# Recognition of a yeast glutaredoxin domain by a nanobody

The target was a glutaredoxin domain-containing protein from Saccharomycetales, the budding yeasts. The site lay in the C-terminal half of the sequence, where helices, a short strand and loops presented a mixture of hydrophobic, polar and charged side chains.

Target sequence: MSNQAQKLINENKYLMLSKSWCPDCHYAIAIFKKYKVADKIKLIELDKMAPQEALALEKEFTAISGRKWVPTIFFNGENFGTEGTLKQLESLDSTEQAFKKAGLL

Starting nanobody: EVQLVESGGGLVQPGGSLTLSCAASGFEFSMHQMAWYRQAPGKKRELVAGVFSEFVYAYMDSVKGRFTISRDNAKNSVYLQMNSLRAEDTAVYYCAASENGLTPYDYWGQGTLVTVSS

In silico complex, binder last:
């Protein structure tokens, strides 16, 4: 109860903290769709929660990731990164390799 | 005070090898993504290799199979092993760190020069 974010990270092998209106989150989702793995990603959409619940959860995720940001992506219980991570992997033609390593592919 | 200090640059013949090191201090190293960038004279700085998580290491196409990035969290250090060096690898190499994978990177070293020449 005191750390719902850690529970969500532990219970969901592939999780993304997001906001449904966020363009950076839309980029990440587009990448997941490009590699046909979007259906495997649990989205936690902060803007679709009660405000007090969203605020508390966002604070918990920030303590885990070190920075208040959406999207923040967790694979296999570990911080994978953000849309910036995905952009870098795309620029290196390495996204498929990364998703295979994470077991997404 | 955050510091990233590169070392290991120098002059080497084509086909040779160098190991670059980057010692980090002043931030939570284990929570940062680490990368090597390089900038050749007259060119834009480019991402060479990154260690983006415990399991995710990636390289630009022209260095795949020749360069290896690694990190040692106990020593707060990241390394770039450069093998089969070519003239086009001549550049200043920069170590960079990013909290949570955001770009542009939060912290940068001063650079170490690698010259590949006969």
């Amino acid at each position: 109860m005191s750390n719902q974010a850690q529970k969500l990270i532990n219970e969901n092998k592939y999780l993304m903290l997001s906001k449904s209106w966020c363009p950076d989150c839309h980029y990440a989702i587009a990448i997941f769709k490009k590699y046909k793995v979007a259906d495997k990603i649990k989205l936690i959409e902060l803007d679709k929660m009660a405000p007090q619940e969203a605020l508390a959860l966002e604070k918990e995720f920030t303590a885990i990731s070190g920075r208040k940001w959406v999207p923040t992506i967790f694979f296999n219980g570990e911080n994978f990164g953000t849309e910036g991570t995905l952009k870098q992997l795309e620029s290196l033609d390495s996204t498929e390799q990364a998703f295979k390593k994470a077991g997404l592919l | 005070e955050v510091q990233l200090v590169e070392s290991g640059g120098g002059l080497v013949q084509p086909g040779g090898s160098l190991t670059l090191s980057c010692a980090a201090s002043g931030f939570e190293f284990s929570m940062h993504q680490m990368a090597w960038y390089r900038q050749a004279p007259g060119k834009k700085r480019e991402l060479v290799a990154g260690v983006f998580s415990e399991f995710v290491y990636a390289y630009m196409d022209s260095v795949k199979g020749r360069f290896t990035i690694s990190r040692d969290n106990a020593k707060n250090s990241v390394y770039l092993q450069m093998n089969s060096l070519r003239a086009e690898d001549t550049a200043v190499y920069y170590c960079a760190a990013s909290e949570n994978g955001l770009t542009p990177y939060d912290y940068w070293g001063q650079g170490t020069l690698v010259t590949v020449s006969s």

All structures and binding outcomes described here were computed, not measured. Residues were numbered sequentially along each chain, without an antibody numbering scheme. Each candidate was made by substitution in the current lead, initially the starting nanobody, and was compared with it.

## The loop contacts at target Arg67, Thr82 and Lys101

The first candidate was p.Tyr59Phe/p.Leu102Tyr/p.Asp106Asn. In the binder's CDR2, Tyr59 had grazed target Leu92 and Ser94. In CDR3, Leu102 had rested against target Arg67, Trp69 and Thr82, while Asp106 formed a salt bridge with that arginine. The candidate ranked worse and gave no reliable binding pose. Losing the charge pair or crowding the leucine's position might have been responsible, but the effects could not be separated.

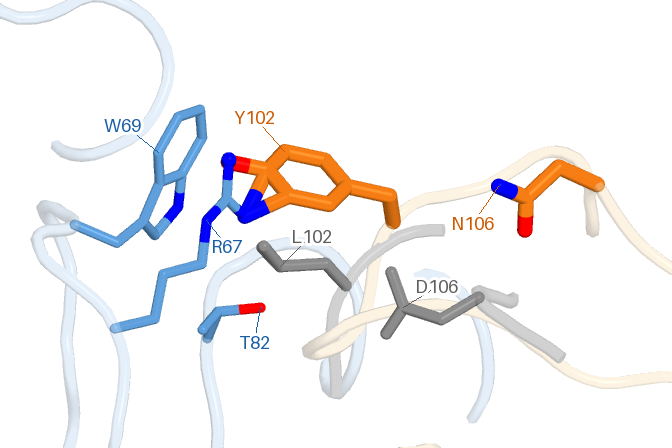
Substitutions p.Leu102Tyr/p.Asp106Asn, with old side chains in gray, new ones in orange, and target Arg67, Trp69 and Thr82 in blue. In every panel, a dashed line is a polar contact in that particular model; the text goes by what most predictions agree on, which may be fewer bonds.

The substitution p.Asn100Gln lengthened a CDR3 amide that had hydrogen-bonded to target Asn79 and lain against Thr82. Predicted affinity was essentially unchanged, and the lead was retained. Glutamine lost the Asn79 bond but stayed against target Thr82, and its backbone bonded to Thr82 and Thr85, suggesting a roughly even exchange.

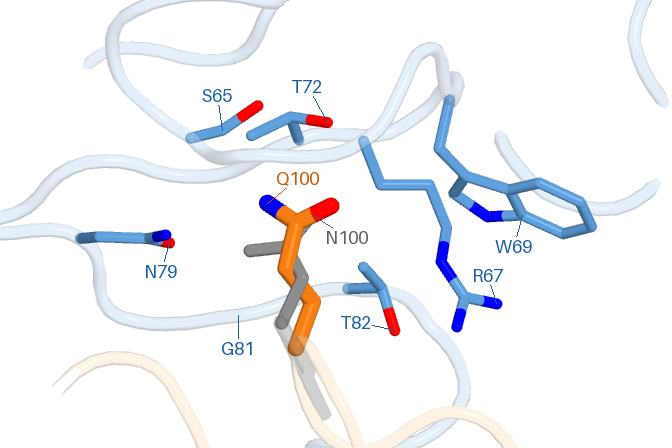
The substitution p.Asn100Gln among target residues including Arg67, Asn79 and Thr82.

In CDR2, p.Phe55Asn replaced an aromatic ring that had only brushed target Glu78 and Lys101. Predicted affinity increased, and this candidate became the current lead. The backbones of binder Asn55 and Glu54 both hydrogen-bonded to target Lys101, and binder Val56 settled against it. A small polar residue probably suited this charged edge better than a poorly buried ring.

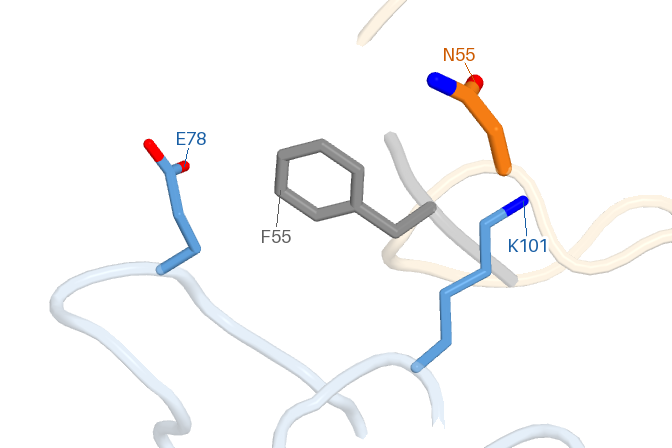
The substitution p.Phe55Asn beside target Glu78 and Lys101.

The combination p.Gln33Thr/p.Asn100Ile/p.Tyr105His altered three hydrogen-bonding residues. Binder Gln33, in CDR1, had bonded to target Thr85, Asn100 to target Asn79, and Tyr105 to target Gln88, against which it also lay. This candidate ranked far worse and could not be placed on the target with confidence. Disrupting several polar contacts together was a plausible cause, although no single substitution could be blamed.

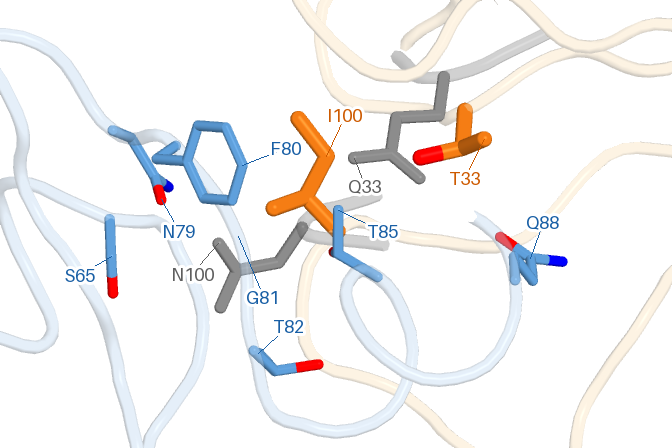
Substitutions p.Gln33Thr/p.Asn100Ile with target residues including Asn79, Thr82, Thr85 and Gln88.

## The surfaces around target Leu92 and Trp69

With p.Ala58Gly, CDR2 gave up a methyl group that had touched target Leu92. The result ranked worse. Glycine made only glancing contact with target Leu92 and Ser94, and binder Val56 shifted from target Ala98 and Lys101 toward Phe80 and Leu89. In this background, the rearrangement apparently did not repay the lost packing.

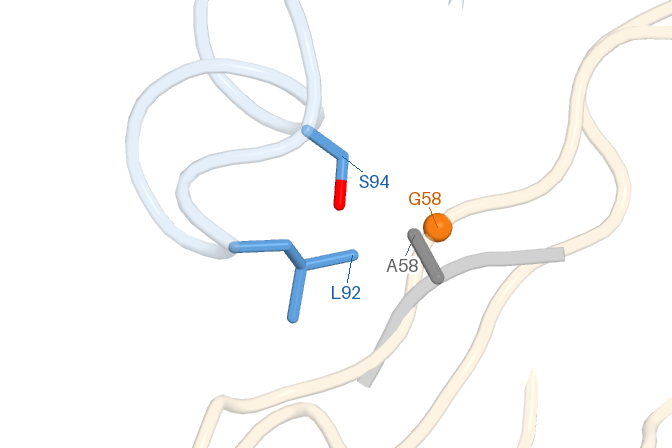
The substitution p.Ala58Gly near target Leu92 and Ser94.

The substitution p.Leu102Gly removed the CDR3 side chain lying across target Arg67, Trp69 and Thr82. Predicted affinity decreased. Glycine held no persistent contact, and binder Glu99 also parted from target Gly66. Leucine had probably supplied useful nonpolar surface, and glycine may have loosened the loop as well.

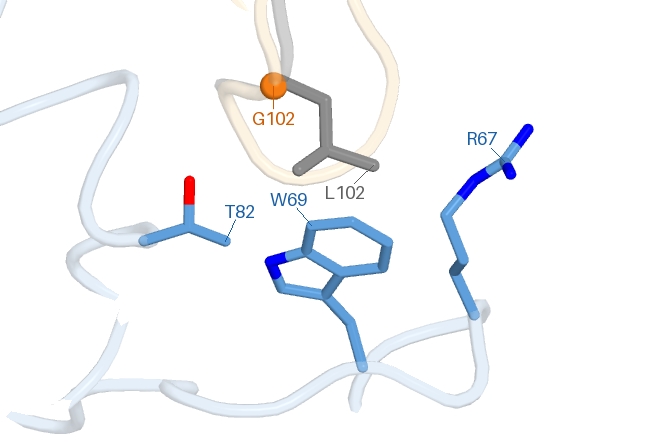
The substitution p.Leu102Gly with target Arg67, Trp69 and Thr82.

## CDR2 across the strand and helix

The substitution p.Glu54Val removed a negative charge from a residue that had bonded to target Lys101 through its backbone. The candidate ranked about the same and was not carried forward. Valine found no lasting partner, while binder Glu99 gained a salt bridge with target Arg67. The carboxylate at position 54 thus seemed dispensable.

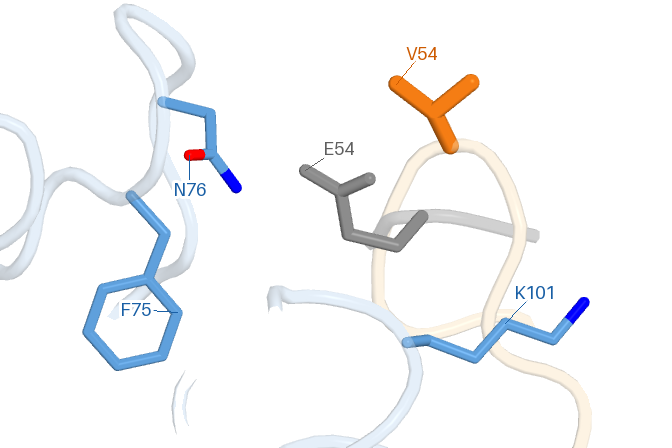
The substitution p.Glu54Val with target Phe75, Asn76 and Lys101.

Next came p.Phe52Glu/p.Ser53His/p.Tyr59Arg. Binder Phe52 had covered target Gln88, Leu89 and Leu92, Ser53 had adjoined target Phe80, and Tyr59 had skimmed target Leu92 and Ser94. Predicted affinity decreased sharply, and no dependable pose emerged. A carboxylate facing two leucines would be costly to strip of water, though the other two substitutions may also have contributed.

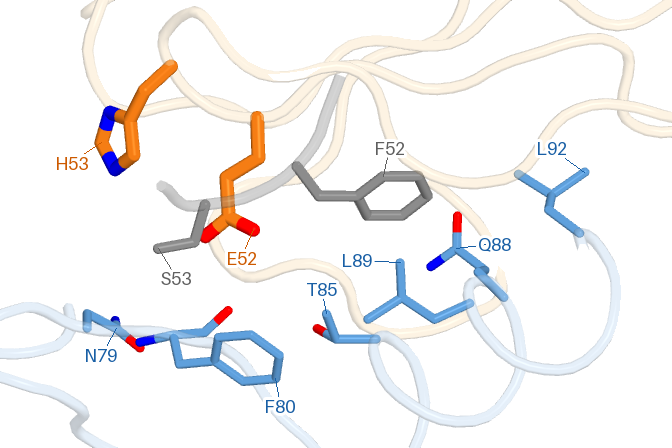
Substitutions p.Phe52Glu/p.Ser53His, laid onto the earlier design's pose, near target Phe80, Gln88, Leu89 and Leu92.

In p.Glu54Ser/p.Ala58Ser/p.Tyr59Met, the replaced residues had provided, respectively, a backbone bond to target Lys101, packing against Leu92, and slight contact with Leu92 and Ser94. This candidate ranked far worse, and its placement was uncertain. A hydroxyl beside target Leu92 may have been unfavorable, but the former contacts did not explain so large a loss.

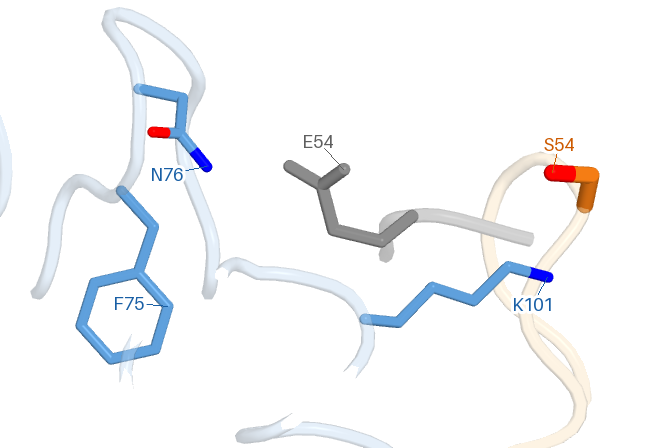
The substitution p.Glu54Ser, laid onto the earlier design's pose, with target Phe75, Asn76 and Lys101.

The candidate p.Phe52Ser/p.Ala58Leu/p.Glu99Ser changed two binder residues that had met target Leu92, along with a CDR3 glutamate that had lain against target Gly66. A large decrease in predicted affinity followed, with no trustworthy model of the complex. Serine could hardly cover the surface that the ring had occupied, and leucine may have been too bulky at position 58, but neither effect was isolated.

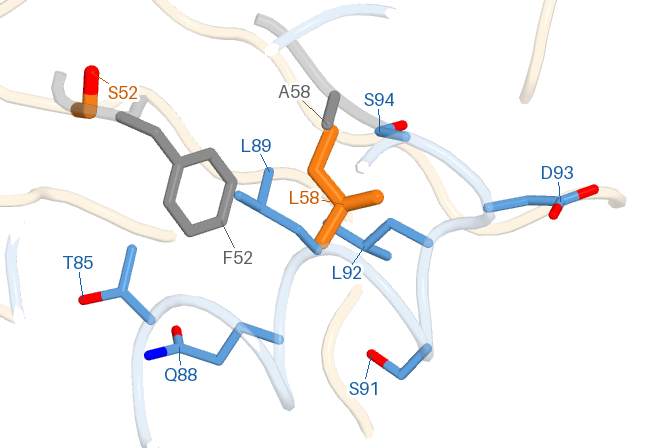
Substitutions p.Phe52Ser/p.Ala58Leu, laid onto the earlier design's pose, near target Gln88, Leu89, Leu92 and Ser94.

The combination p.Glu54Val/p.Ala58Gly/p.Pro104Ile involved both CDR2 and CDR3. Binder Glu54 had made its backbone bond to target Lys101 and Ala58 had touched target Leu92, whereas Pro104 had no consistent contact. The candidate ranked better and became the current lead.

Val54 now lay against target Glu78, Gly58 made only faint contacts, and Ile104 had no stable partner. Elsewhere, binder Gln33 bonded to target Gln88 and binder Ser53 to the backbone of target Asn79, while binder Val56 left target Ala98 and Lys101 for Phe80. Since p.Glu54Val alone had been neutral and p.Ala58Gly unfavorable, the gain seemed to depend on replacing the proline or on the combination, perhaps by letting the loops settle differently.

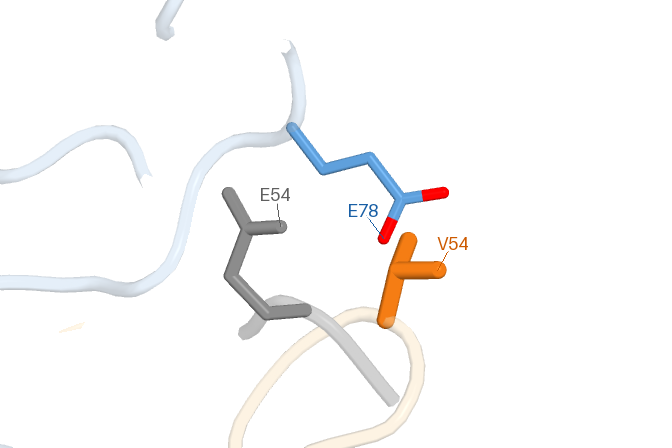
The substitution p.Glu54Val beside target Glu78, with the old binder laid onto the new pose.

## Target Gln88 and the Lys101 edge

The substitution p.Gln33His placed a ring where a flexible amide had hydrogen-bonded to target Gln88. It ranked far worse. Histidine rested against target Thr85 without making that bond, and binder Ser53 lost its bond to the backbone of target Asn79. The stiffer side chain probably could not reproduce the reach and geometry of glutamine.

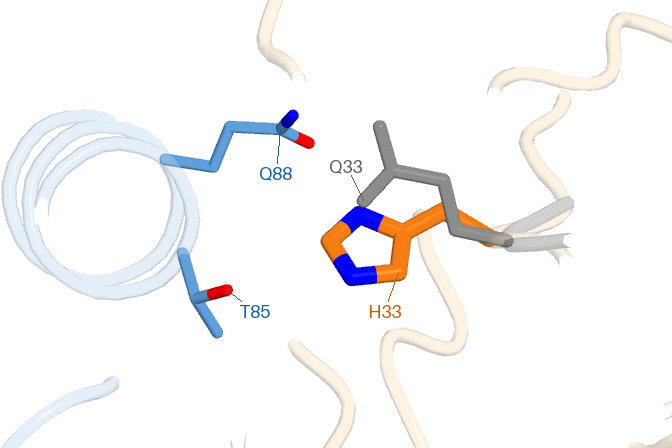
The substitution p.Gln33His with target Thr85 and Gln88.

With p.Phe52Leu, a smaller hydrophobic side chain replaced the ring spanning target Gln88, Leu89 and Leu92. Predicted affinity decreased. Leucine kept the first two contacts but no longer reached Leu92, and a new bond from binder Ser53 to the backbone of target Phe80 did not compensate. The position appeared to need breadth as well as hydrophobicity.

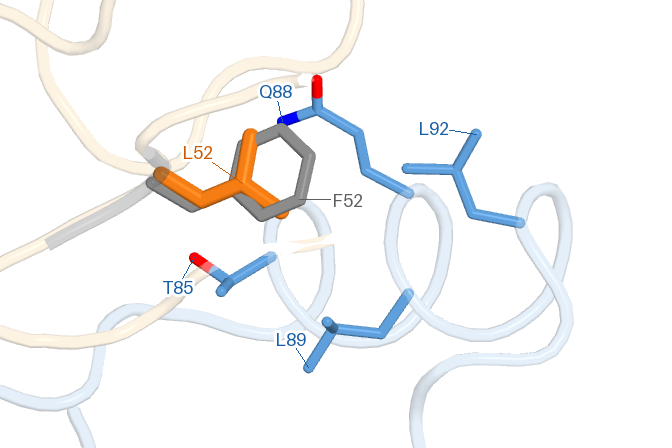
The substitution p.Phe52Leu with target Thr85, Gln88, Leu89 and Leu92.

The substitution p.Asn55Thr changed a residue that both lay against target Lys101 and bonded to it through the binder's backbone. The candidate ranked worse. Threonine preserved the bond but not the packing, and binder Ser53 traded its packing against target Phe80 for a bond to that residue's backbone. Polarity alone seemed insufficient, and branching close to the backbone may have suited the loop less well.

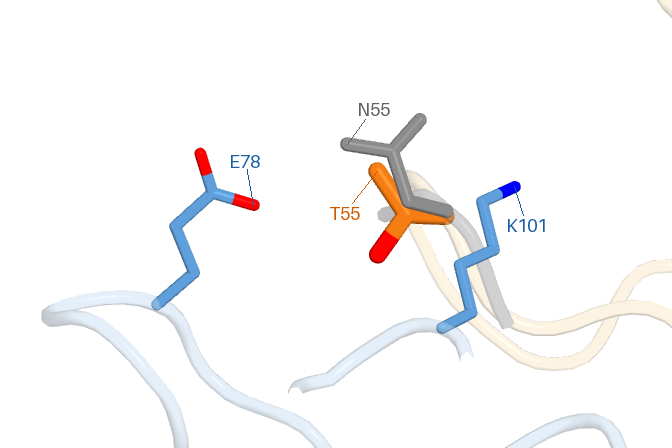
The substitution p.Asn55Thr beside target Glu78 and Lys101.

## CDR3 between target Arg67 and Gln88

In p.Tyr105Asp, a short acid replaced the tyrosine that had leaned on target Gln88 and hydrogen-bonded to it. Predicted affinity decreased greatly. Aspartate formed a salt bridge with target Arg67, but binder Gln33 switched from target Gln88 to Thr85, and binder Ser53 and Val56 lost contacts with the target strand. One new charge pair was apparently a poor return for this wider network.

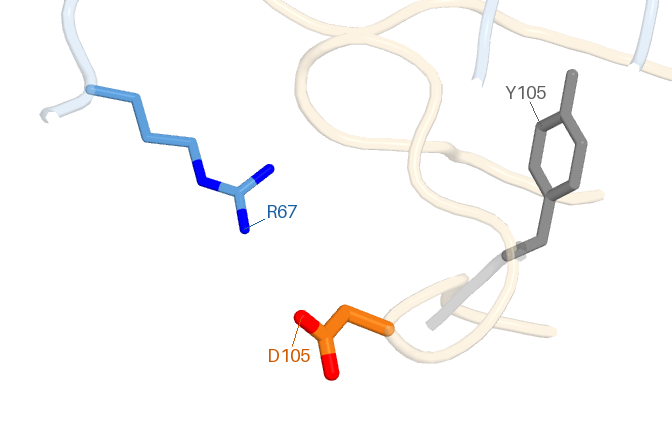
The substitution p.Tyr105Asp with target Arg67, the old binder laid onto the new pose.

The candidate p.Asn100Ser/p.Gly101Tyr/p.Thr103His altered the middle of CDR3. In the current lead, Asn100 only grazed target Arg67, the Gly101 backbone bonded to target Thr82, and Thr103 sat against target Gly84 and Lys87. The candidate ranked far worse. Ser100 remained peripheral, and Tyr101 kept the backbone bond while adding packing against target Arg67 and Thr82. However, His103 merely brushed target Gln88, and binder Leu102 lost its backbone bond to that residue. The added bulk may have displaced the loop from the helix.

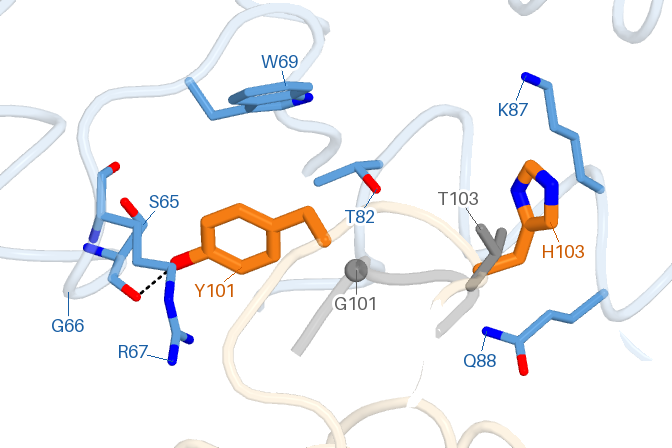
Substitutions p.Gly101Tyr/p.Thr103His among target residues including Arg67, Thr82, Lys87 and Gln88.

On its own, p.Asn100Ile put a branched hydrocarbon in place of the amide that had lightly touched target Arg67. Predicted affinity increased, making this candidate the current lead. Isoleucine made only slight contacts, with target Arg67, Asn79, Gly81, Thr82 and Thr85, which did not clearly explain the gain. Removing an amide that no longer had a hydrogen-bond partner may have helped. The earlier poor result with this substitution had involved two other changes and a different lead.

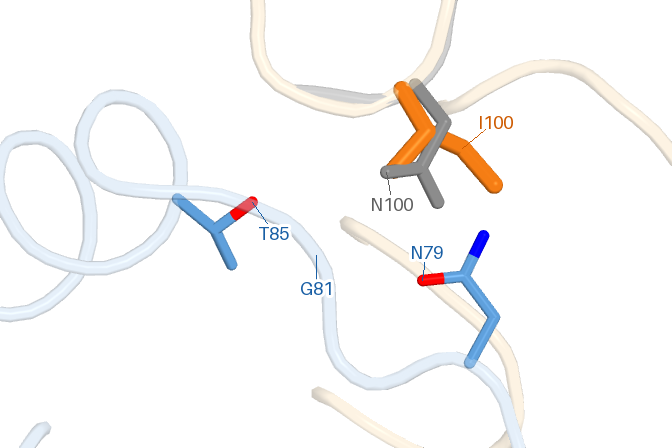
The substitution p.Asn100Ile near target Asn79, Gly81 and Thr85.

## The interface as a whole

The best design carried p.Glu54Val/p.Phe55Asn/p.Ala58Gly/p.Asn100Ile/p.Pro104Ile. It ranked far better than the starting nanobody, and its interface was predicted with confidence.

Final nanobody: EVQLVESGGGLVQPGGSLTLSCAASGFEFSMHQMAWYRQAPGKKRELVAGVFSVNVYGYMDSVKGRFTISRDNAKNSVYLQMNSLRAEDTAVYYCAASEIGLTIYDYWGQGTLVTVSS

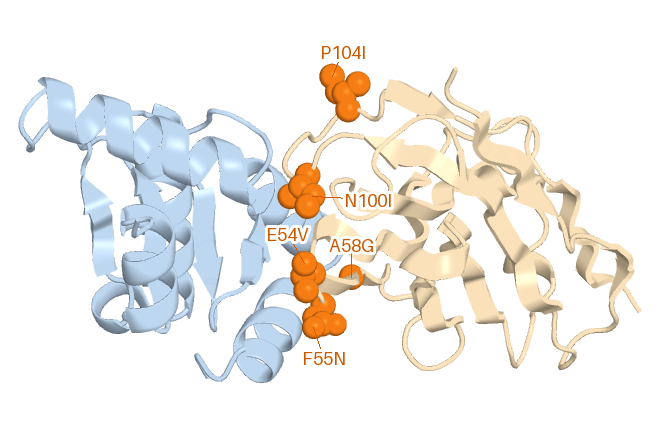
The final complex, with the target in pale blue, the binder in pale orange, and side chains that differ from the start as orange spheres.

The predictions favored a binder centered on the target helix bearing Gln88, Leu89 and Leu92. A broad aromatic ring at binder position 52 covered all three, while binder Gln33, Tyr105 and the Leu102 backbone hydrogen-bonded to target Gln88. Compact residues supported this core: binder Ser53 and Val56 beside target Phe80, Gly101 at target Thr82, and Thr103 against target Gly84 and Lys87. None of those four was varied alone.

At the margins, the predictions preferred asparagine to phenylalanine or threonine at binder position 55, and isoleucine to an unpaired asparagine at position 100. Binder Val54, Gly58 and Ile104 were favored as a set. The changes to avoid were shrinking Phe52, putting histidine at 33 or aspartate at 105, and, at least in the earlier pose, removing the Leu102 side chain. New packing or a salt bridge at target Arg67 did not rescue predicted affinity when hydrogen bonds to target Gln88 were lost.